The target was the Lcl C-terminal domain-containing protein from Campylobacterales.

Target sequence: MKRITATTLLCTTLLFAASSKIDDKTGLIWQDDQNMQQEFSYEKAKTYCENLKVDGYTDWRLPTLKELATILDLRVDRPALKPGFNIRLSERFWTATPNAAKPKEAWVISFSYGEIESYPVRREYNVRCVRNAKKRK

Starting nanobody, numbered sequentially along the chain: QVQLQESGGGLVQAGGSLRLSCAGSGRLSNSLRIAWFRQAPGKEREFVSSIRLSDGSTVYRDSVKGRFTIARDNAANAVYLQMNSLKPEDTAVYYCAAIDYKDLRTYWGQGTQVTVSS

Predicted starting complex, target first:
Amino acid sequence: MKRITATTLLCTTLLFAASSKIDDKTGLIWQDDQNMQQEFSYEKAKTYCENLKVDGYTDWRLPTLKELATILDLRVDRPALKPGFNIRLSERFWTATPNAAKPKEAWVISFSYGEIESYPVRREYNVRCVRNAKKRK
Amino acid sequence: QVQLQESGGGLVQAGGSLRLSCAGSGRLSNSLRIAWFRQAPGKEREFVSSIRLSDGSTVYRDSVKGRFTIARDNAANAVYLQMNSLKPEDTAVYYCAAIDYKDLRTYWGQGTQVTVSS
Repeated sequence: MKRITATTLLCTTLLFAASSKIDDKTGLIWQDDQNMQQEFSYEKAKTYCENLKVDGYTDWRLPTLKELATILDLRVDRPALKPGFNIRLSERFWTATPNAAKPKEAWVISFSYGEIESYPVRREYNVRCVRNAKKRK
Repeated sequence: QVQLQESGGGLVQAGGSLRLSCAGSGRLSNSLRIAWFRQAPGKEREFVSSIRLSDGSTVYRDSVKGRFTIARDNAANAVYLQMNSLKPEDTAVYYCAAIDYKDLRTYWGQGTQVTVSS
């Protein structure tokens, strides 16, 4: 009796989304992996970006309000985000910009509809880390 | 800086209509997005509709699309929200907001109550 062992080679094409994305207009490189699910308090958000290792880079940081606003796209909704970025369902993202008028708050952008508000630093929101592109000579 | 004043809220029976108005204290710049949000007791504030003043493009929450209309009234320096076919689920405090991307700020009105009775 012959044992026929059908070894099915399952060619699993693992679709890896790009883990970072350059914004050519600003020269900023954004975290863009599909596993950005965890929310953080303000101080933990800063530490998360400082410790992030994505695409071989280790110089990640929490973006400023001005920087994060550059990836808004007000022509669209849900999310109000430039094309080509990976979409997550969480709507509120921390910025590194404190509210000078409210010392225990920092600025947040909602990518659902583009609203910009400050919130208490103890609240937990999403993070999208940023880095500068390398200079070219 | 802009200050906003809502008006037009009230009590209405299901199937009825209301028109909310959002008037600016100063000229509403074309750089603004004017939005309506609403908040029911015990719930988070939620988006209703917006209009971008530079080109008049509009966005609606799915549950209000076809029932609510947002438009600019240039003569009145205001934005209105026409709410038709109202349902009890539309009961909330309605807030007008000006989202200013030059200042990187959102300016909020005080809110107006809308109550839809069954």

All structures and changes in binding described here were computed, and none was measured.

## Variant 1: R52I

The CDR2 swap R52I scored far above the starting design and became the parent, the design on which further swaps were made. With arginine, the nanobody could not be placed reliably on the target. With isoleucine it could, although I52 only grazed target L74 and R75. A compact hydrophobic side chain plausibly suited that spot better than a long, positive one beside another arginine.

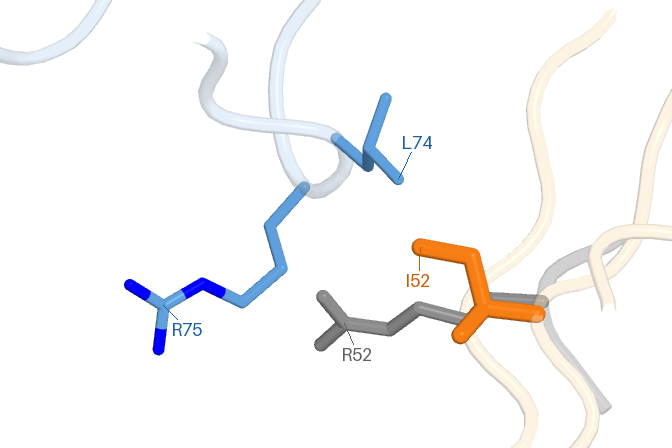
R52I beside target L74 and R75, with the old side chain in gray, the new one in orange and target residues in blue. The close-ups each come from a single predicted structure, whose polar contacts are dashed; the text goes by what most predictions agree on, which may be fewer bonds.

## Variant 2: R33M/L104F/R105P

Combining R33M in CDR1 with L104F/R105P in CDR3 ranked far lower than the parent. Binder R33 had lain against target Y113 and hydrogen-bonded to its backbone. Binder L104 had packed against target L65, K66 and I116, and binder R105 against target W107. The variant had no dependable binding mode, and the effects of lost hydrogen-bond donors, a bulkier ring and a loop-constraining proline could not be separated.

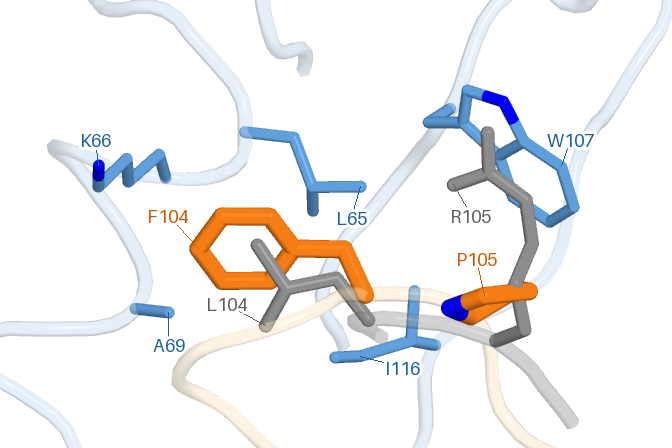
L104F and R105P with target L65, K66, A69, W107 and I116.

## Variant 3: I52W

I52W, in CDR2, was strongly disfavored by the calculation. The light contact of isoleucine with target L74 and R75 gave way to an uncertain placement of the whole nanobody. Hydrophobicity alone was evidently insufficient, and the broad indole ring may have been too large for the site.

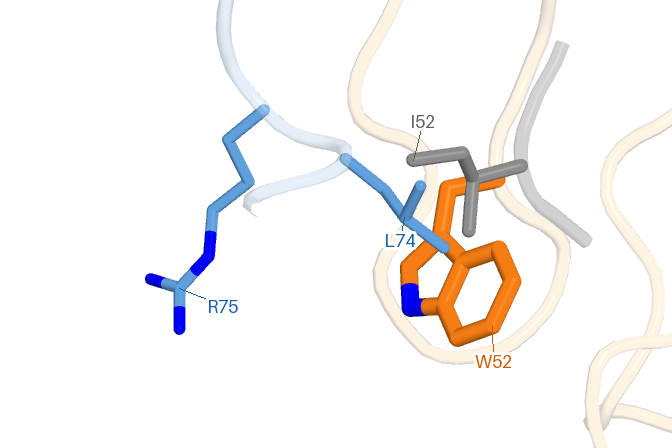
I52W next to target L74 and R75.

## Variant 4: R33G/Y101F/L104Q

With R33G in CDR1 and Y101F/L104Q in CDR3, the design scored below the parent. Binder Y101 had rested on target L72, L74 and I116 and hydrogen-bonded to the backbone of G114. The swaps removed its hydroxyl, deleted the side chain that reached target Y113, and made binder position 104 polar. No reliable complex emerged to show which change mattered.

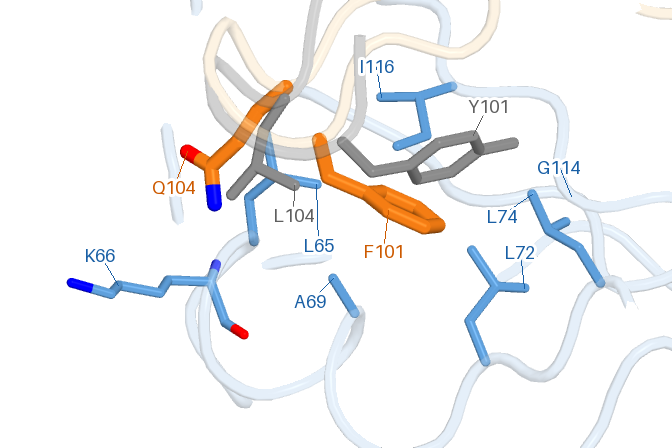
Y101F and L104Q among target L65, K66, L72, L74, G114 and I116.

## Variant 5: R33I/Y101F/R105Q

R33I/Y101F/R105Q, again spanning CDR1 and CDR3, was expected to reduce affinity greatly. Isoleucine and phenylalanine could not supply the parent's side-chain hydrogen bonds to the target backbone at Y113 and G114, and glutamine replaced the arginine lying on target W107. Any of these losses could have contributed, since the variant's position on the target was unresolved.

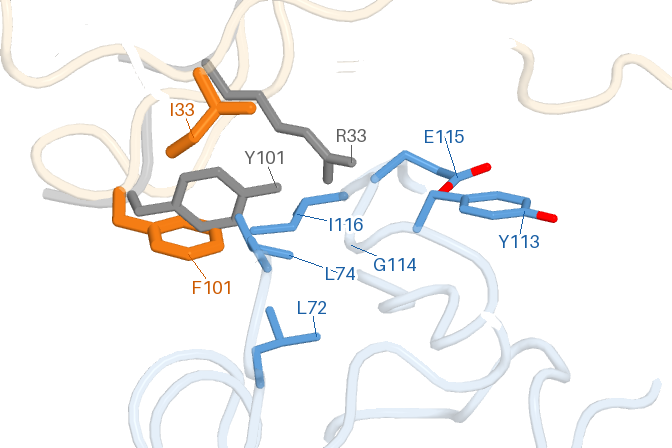
Y101F and R33I near target L72, L74, Y113, G114 and I116.

## Variant 6: N30D/Y101L

The pair N30D/Y101L improved the modelled interface and was carried forward. Binder position 30, in CDR1, made no lasting target contact before or after. In CDR3, leucine kept the packing on target L74 but gave up tyrosine's contacts with L72, G114 and I116.

Elsewhere, binder R33 gained a hydrogen bond to the backbone of target L74, while binder F37 and I99 settled against target Y113 and L74, respectively. The smaller leucine may have let its neighbors fit better, although neither swap was tested alone.

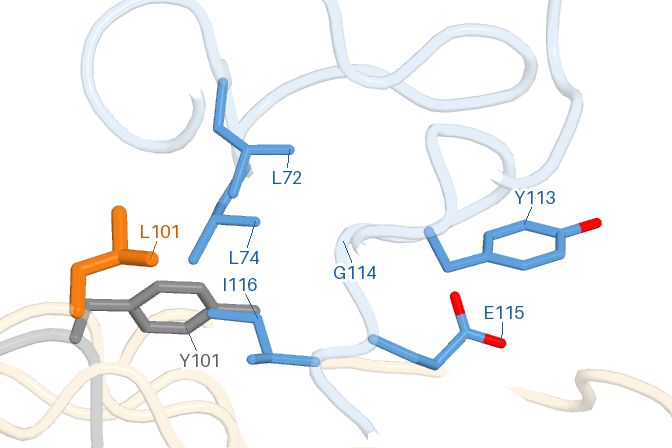
Y101L with target L72, L74, Y113, G114 and I116.

## Variant 7: T106A

T106A, in CDR3, ranked far lower than the new parent. Threonine had hydrogen-bonded to the backbone of target I116 through both its main chain and its side chain, whereas alanine only brushed that residue. Binder I99 and L101 also lost their packing on target G114 and L74, and new contacts elsewhere did not compensate. The threonine hydroxyl probably helped hold the loop against this target strand.

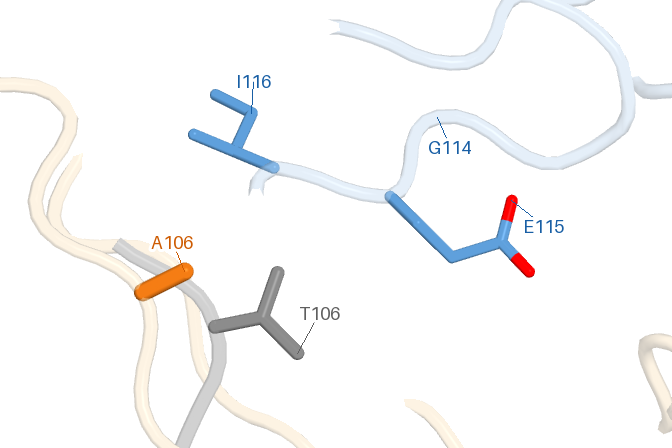
T106A alongside target G114, E115 and I116.

## Variant 8: R33K/R105K/T106Y

The calculation strongly disfavored R33K in CDR1 together with R105K/T106Y in CDR3. No trustworthy arrangement of the complex remained. The lysines preserved charge but lacked the flat guanidinium group of the arginines that had met target L74, Y113 and W107. Tyrosine also put a large ring where threonine had bonded to target I116, so several explanations were possible.

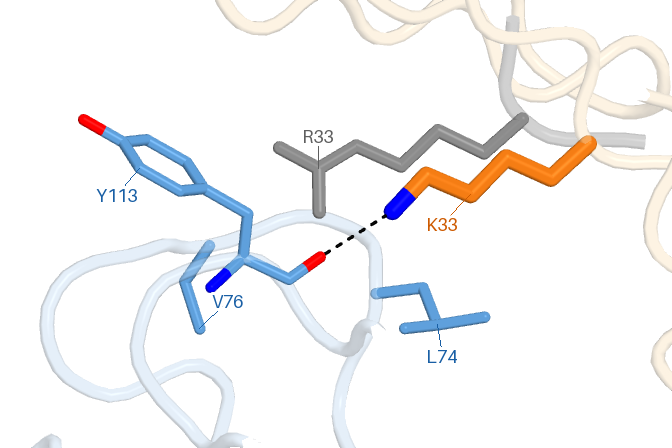
R33K facing target L74, V76 and Y113.

## Variant 9: R33M

On its own, the CDR1 swap R33M scored far below the parent. Arginine had packed on target L74 and hydrogen-bonded to the backbone at L74 and Y113. Methionine offered a long side chain without donors, and the nanobody no longer docked convincingly. This parent appeared to rely on those polar contacts, with nothing in the variant to replace them.

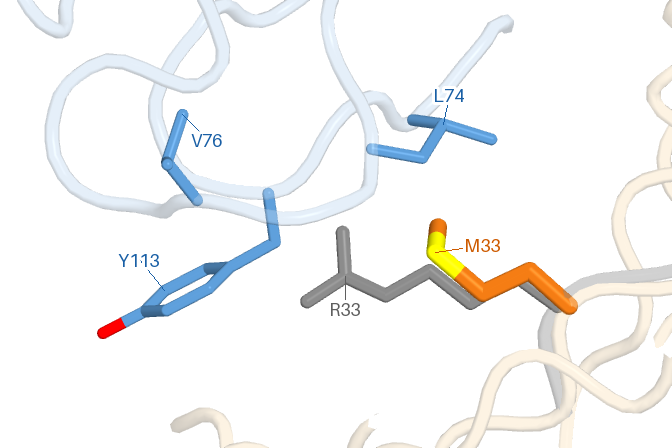
R33M laid onto the parent's pose, with target L74, V76 and Y113.

## Variant 10: D100S

D100S, in CDR3, was expected to enhance affinity, and the variant became the parent. Aspartate had made no persistent target contact, and serine came only marginally within reach of target I116. So small a contact hardly explained the gain. Removing a charge or altering the loop's preferred shape may have helped.

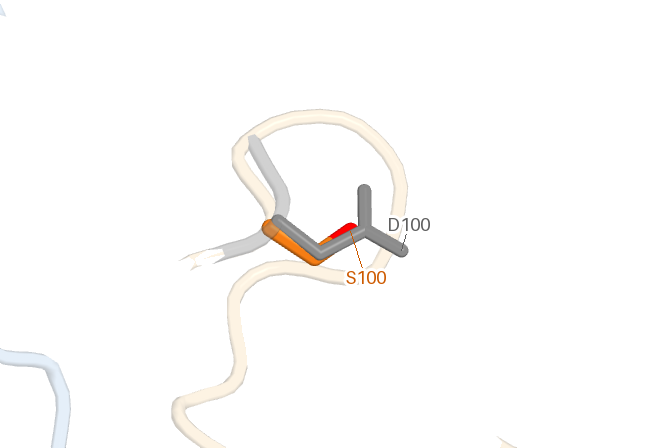
D100S, with no target residue close enough to be drawn.

## Variant 11: D55Q/L101I/R105K

The modelled interface deteriorated with D55Q in CDR2 and L101I/R105K in CDR3. Binder Q55 still touched target R75 but lost aspartate's salt bridge. Binder I101 packed on target L72 and L74 as leucine had in this parent, while binder K105 left target W107 and merely skimmed I116. The lost salt bridge and tryptophan contact were the likelier causes, though neither was isolated.

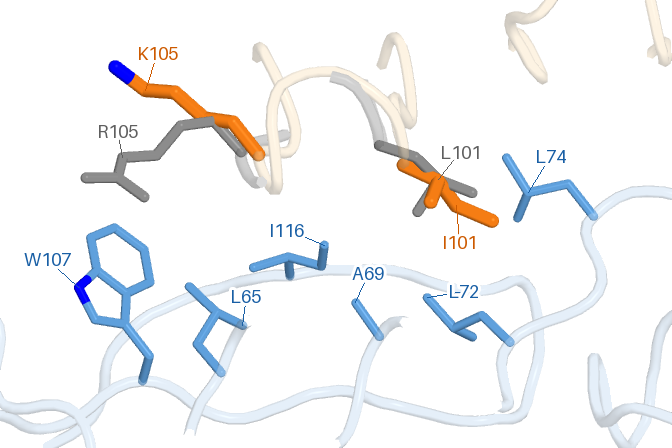
L101I and R105K with target L72, L74, W107 and I116.

## Variant 12: R33A/G56D

R33A in CDR1 with G56D in CDR2 ranked far lower than the parent. Alanine retained only a faint contact with target L74, giving up arginine's hydrogen bonds to the L74 and Y113 backbone and its salt bridge with target D77. Binder position 56 had no steady contact in either form. Binder I99 and L101 also lost packing on target G114 and L74, and a new contact between binder V59 and target R75 apparently offered too little in return.

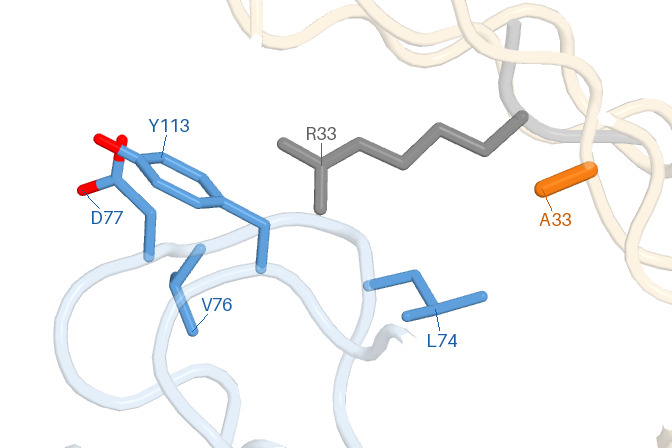
R33A near target L74, V76, D77 and Y113.

## Variant 13: S57P/T106N

S57P in CDR2 plus T106N in CDR3 was expected to reduce affinity sharply. Proline, like serine, hardly reached target R75. Asparagine packed on target I116 and kept a side-chain hydrogen bond to its backbone, but the bond between the main chains disappeared, as did that from binder R33 to target L74. Either the shape of asparagine or the rigidity of proline could have disturbed the fit.

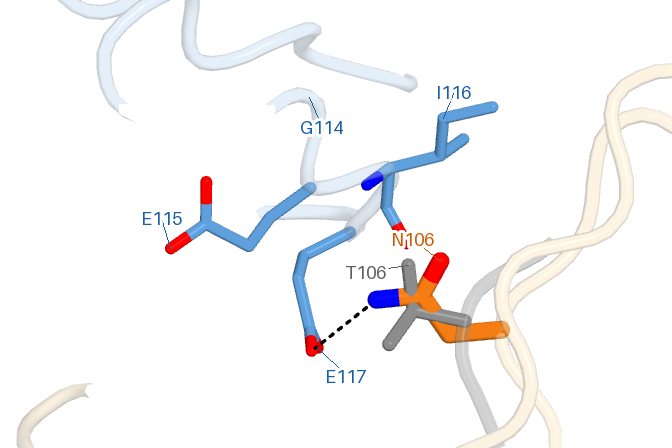
T106N beside target G114, E115, I116 and E117.

## Variant 14: R33A/G56D/D103E

R33A/G56D/D103E, with a swap in each CDR, scored above the parent and replaced it. Binder A33 only grazed target L74 and Y113, but other residues took up that surface. Binder A35 packed on target Y113, binder S50 hydrogen-bonded to it, and framework F47 met target D77. These gains seemingly outweighed the losses, which included binder I99's packing on target L74 and the main-chain bond between binder T106 and target I116.

Only D103E distinguished this design from variant 12, so that swap accounted for the reversal in this background. Neither aspartate nor glutamate at 103 made a steady target contact, leaving the mechanism unexplained. An indirect effect on CDR3 shape was one possibility.

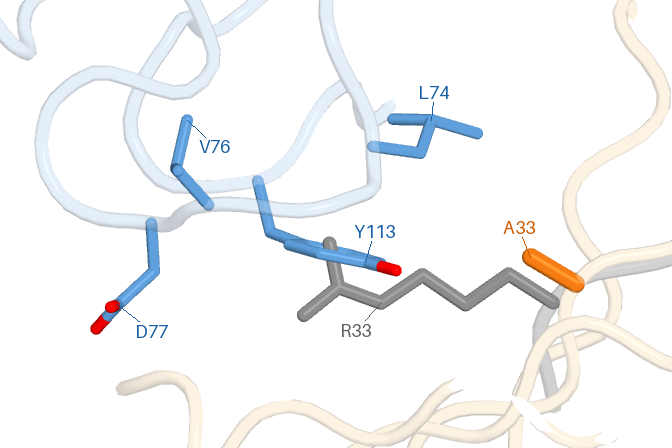
R33A with target L74, V76, D77 and Y113.

## Variant 15: S50T/L104I

S50T in CDR2 and L104I in CDR3 made the modelled interface deteriorate markedly. Binder I104 kept leucine's packing on target L65 and K66, whereas binder T50 lost both the hydrogen bond and the packing with target Y113. Binder A35, F47 and V59 also lost contacts with target Y113, D77 and V76, respectively. This pattern suggested crowding by threonine's extra methyl group, without excluding a cost from L104I.

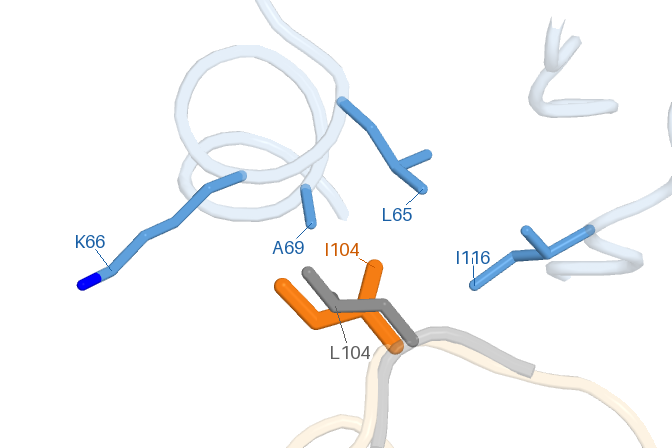
L104I against target L65, K66, A69 and I116.

## Variant 16: I52Q/L104K/R105L

I52Q in CDR2, joined by L104K/R105L in CDR3, was heavily disfavored by the calculation. Binder I52 had packed on target L74 and R75, while glutamine kept only L74 and added a hydrogen bond to its backbone. Binder K104 still lay on target L65 and K66, but brought a positive charge toward that lysine. Binder L105 lost the contact with target W107. Each change offered a plausible penalty.

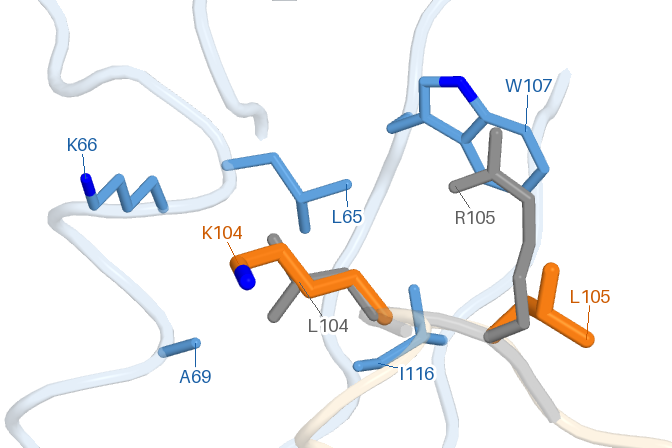
L104K and R105L with target L65, K66, W107 and I116.

## Variant 17: I52F/L101R/R105K

The variant carrying I52F in CDR2 and L101R/R105K in CDR3 scored far below the parent. Binder F52 preserved the packing on target L74 and R75. Binder R101 left target L74 to pack on L72 and hydrogen-bond to its backbone, and binder K105 again missed target W107. A charge on the target's leucine patch and the lost tryptophan contact were reasonable suspects, as was the added bulk at 52.

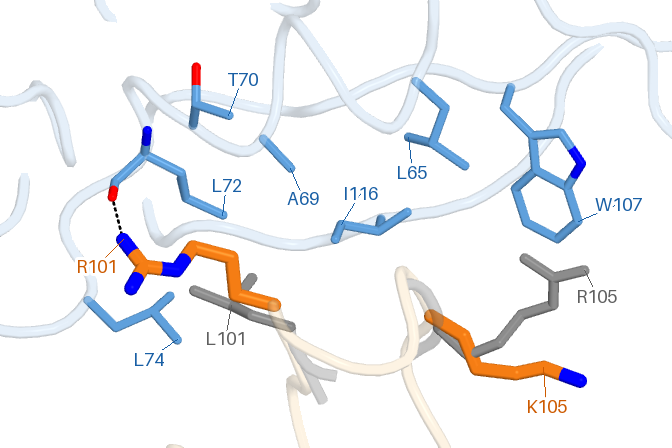
L101R and R105K among target L72, L74, W107 and I116.

## Variant 18: A33Y/D55P/T106D

A33Y/D55P/T106D, spread across the three CDRs, ranked far lower than the parent. The nanobody adopted a different pose. Binder Y33 packed on target I116 and bonded to its backbone, while binder P55 lost the salt bridge to target R75. Binder D106 left target I116 for a hydrogen bond with target N99, a salt bridge with target K102 and packing on W107. With the whole complex rearranged, no individual swap could be blamed.

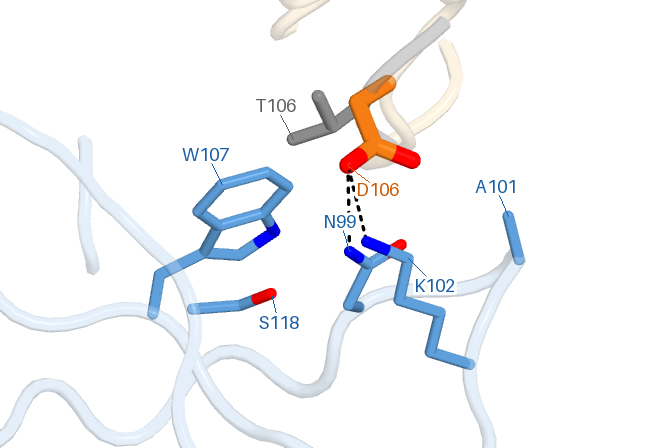
T106D, with the old binder laid onto the new pose, near target N99, K102 and W107.

## The resulting design

Variant 14 was the best overall and ranked far higher than the start. It carried N30D/R33A/R52I/G56D/D100S/Y101L/D103E, and its interface was predicted with confidence.

Final sequence: QVQLQESGGGLVQAGGSLRLSCAGSGRLSDSLAIAWFRQAPGKEREFVSSIILSDDSTVYRDSVKGRFTIARDNAANAVYLQMNSLKPEDTAVYYCAAISLKELRTYWGQGTQVTVSS

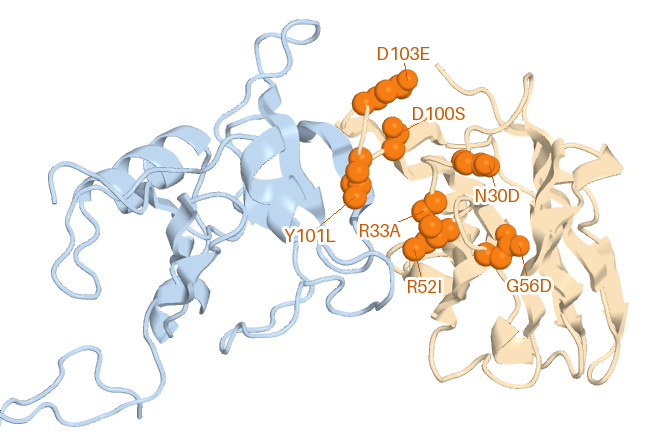
The whole final complex, with the target in pale blue, the binder in pale orange and side chains that differ from the start as orange spheres.

## What the predictions favored

At the target's L74 to D77 loop, the predictions favored medium-sized aliphatic side chains: binder I52, V59 and L101. Beside them, binder D55 formed a salt bridge and S57 a hydrogen bond with target R75. Target Y113 was surrounded by binder A35, F47, I99 and the small, hydrogen-bonding S50.

In CDR3, the preferred residues were leucine at 104 against the target helix at L65 and K66, arginine at 105 on target W107, and threonine at 106 bonded to the backbone of target I116. The framework also contributed, with binder E44 and R45 forming salt bridges to target R92 and E117, and the aromatic binder residues F37 and W108 covering target E115.

The clearest swaps to avoid, each tested alone, were I52W, T106A and R33M, and the original arginine at 52 also fared poorly. Replacing R33 was favored only as R33A alongside G56D/D103E, so those swaps are best kept together. Every variant that altered binder S50, D55, L104 or R105 was disfavored, but always with other swaps present, which made keeping those residues a sensible default rather than a proven requirement.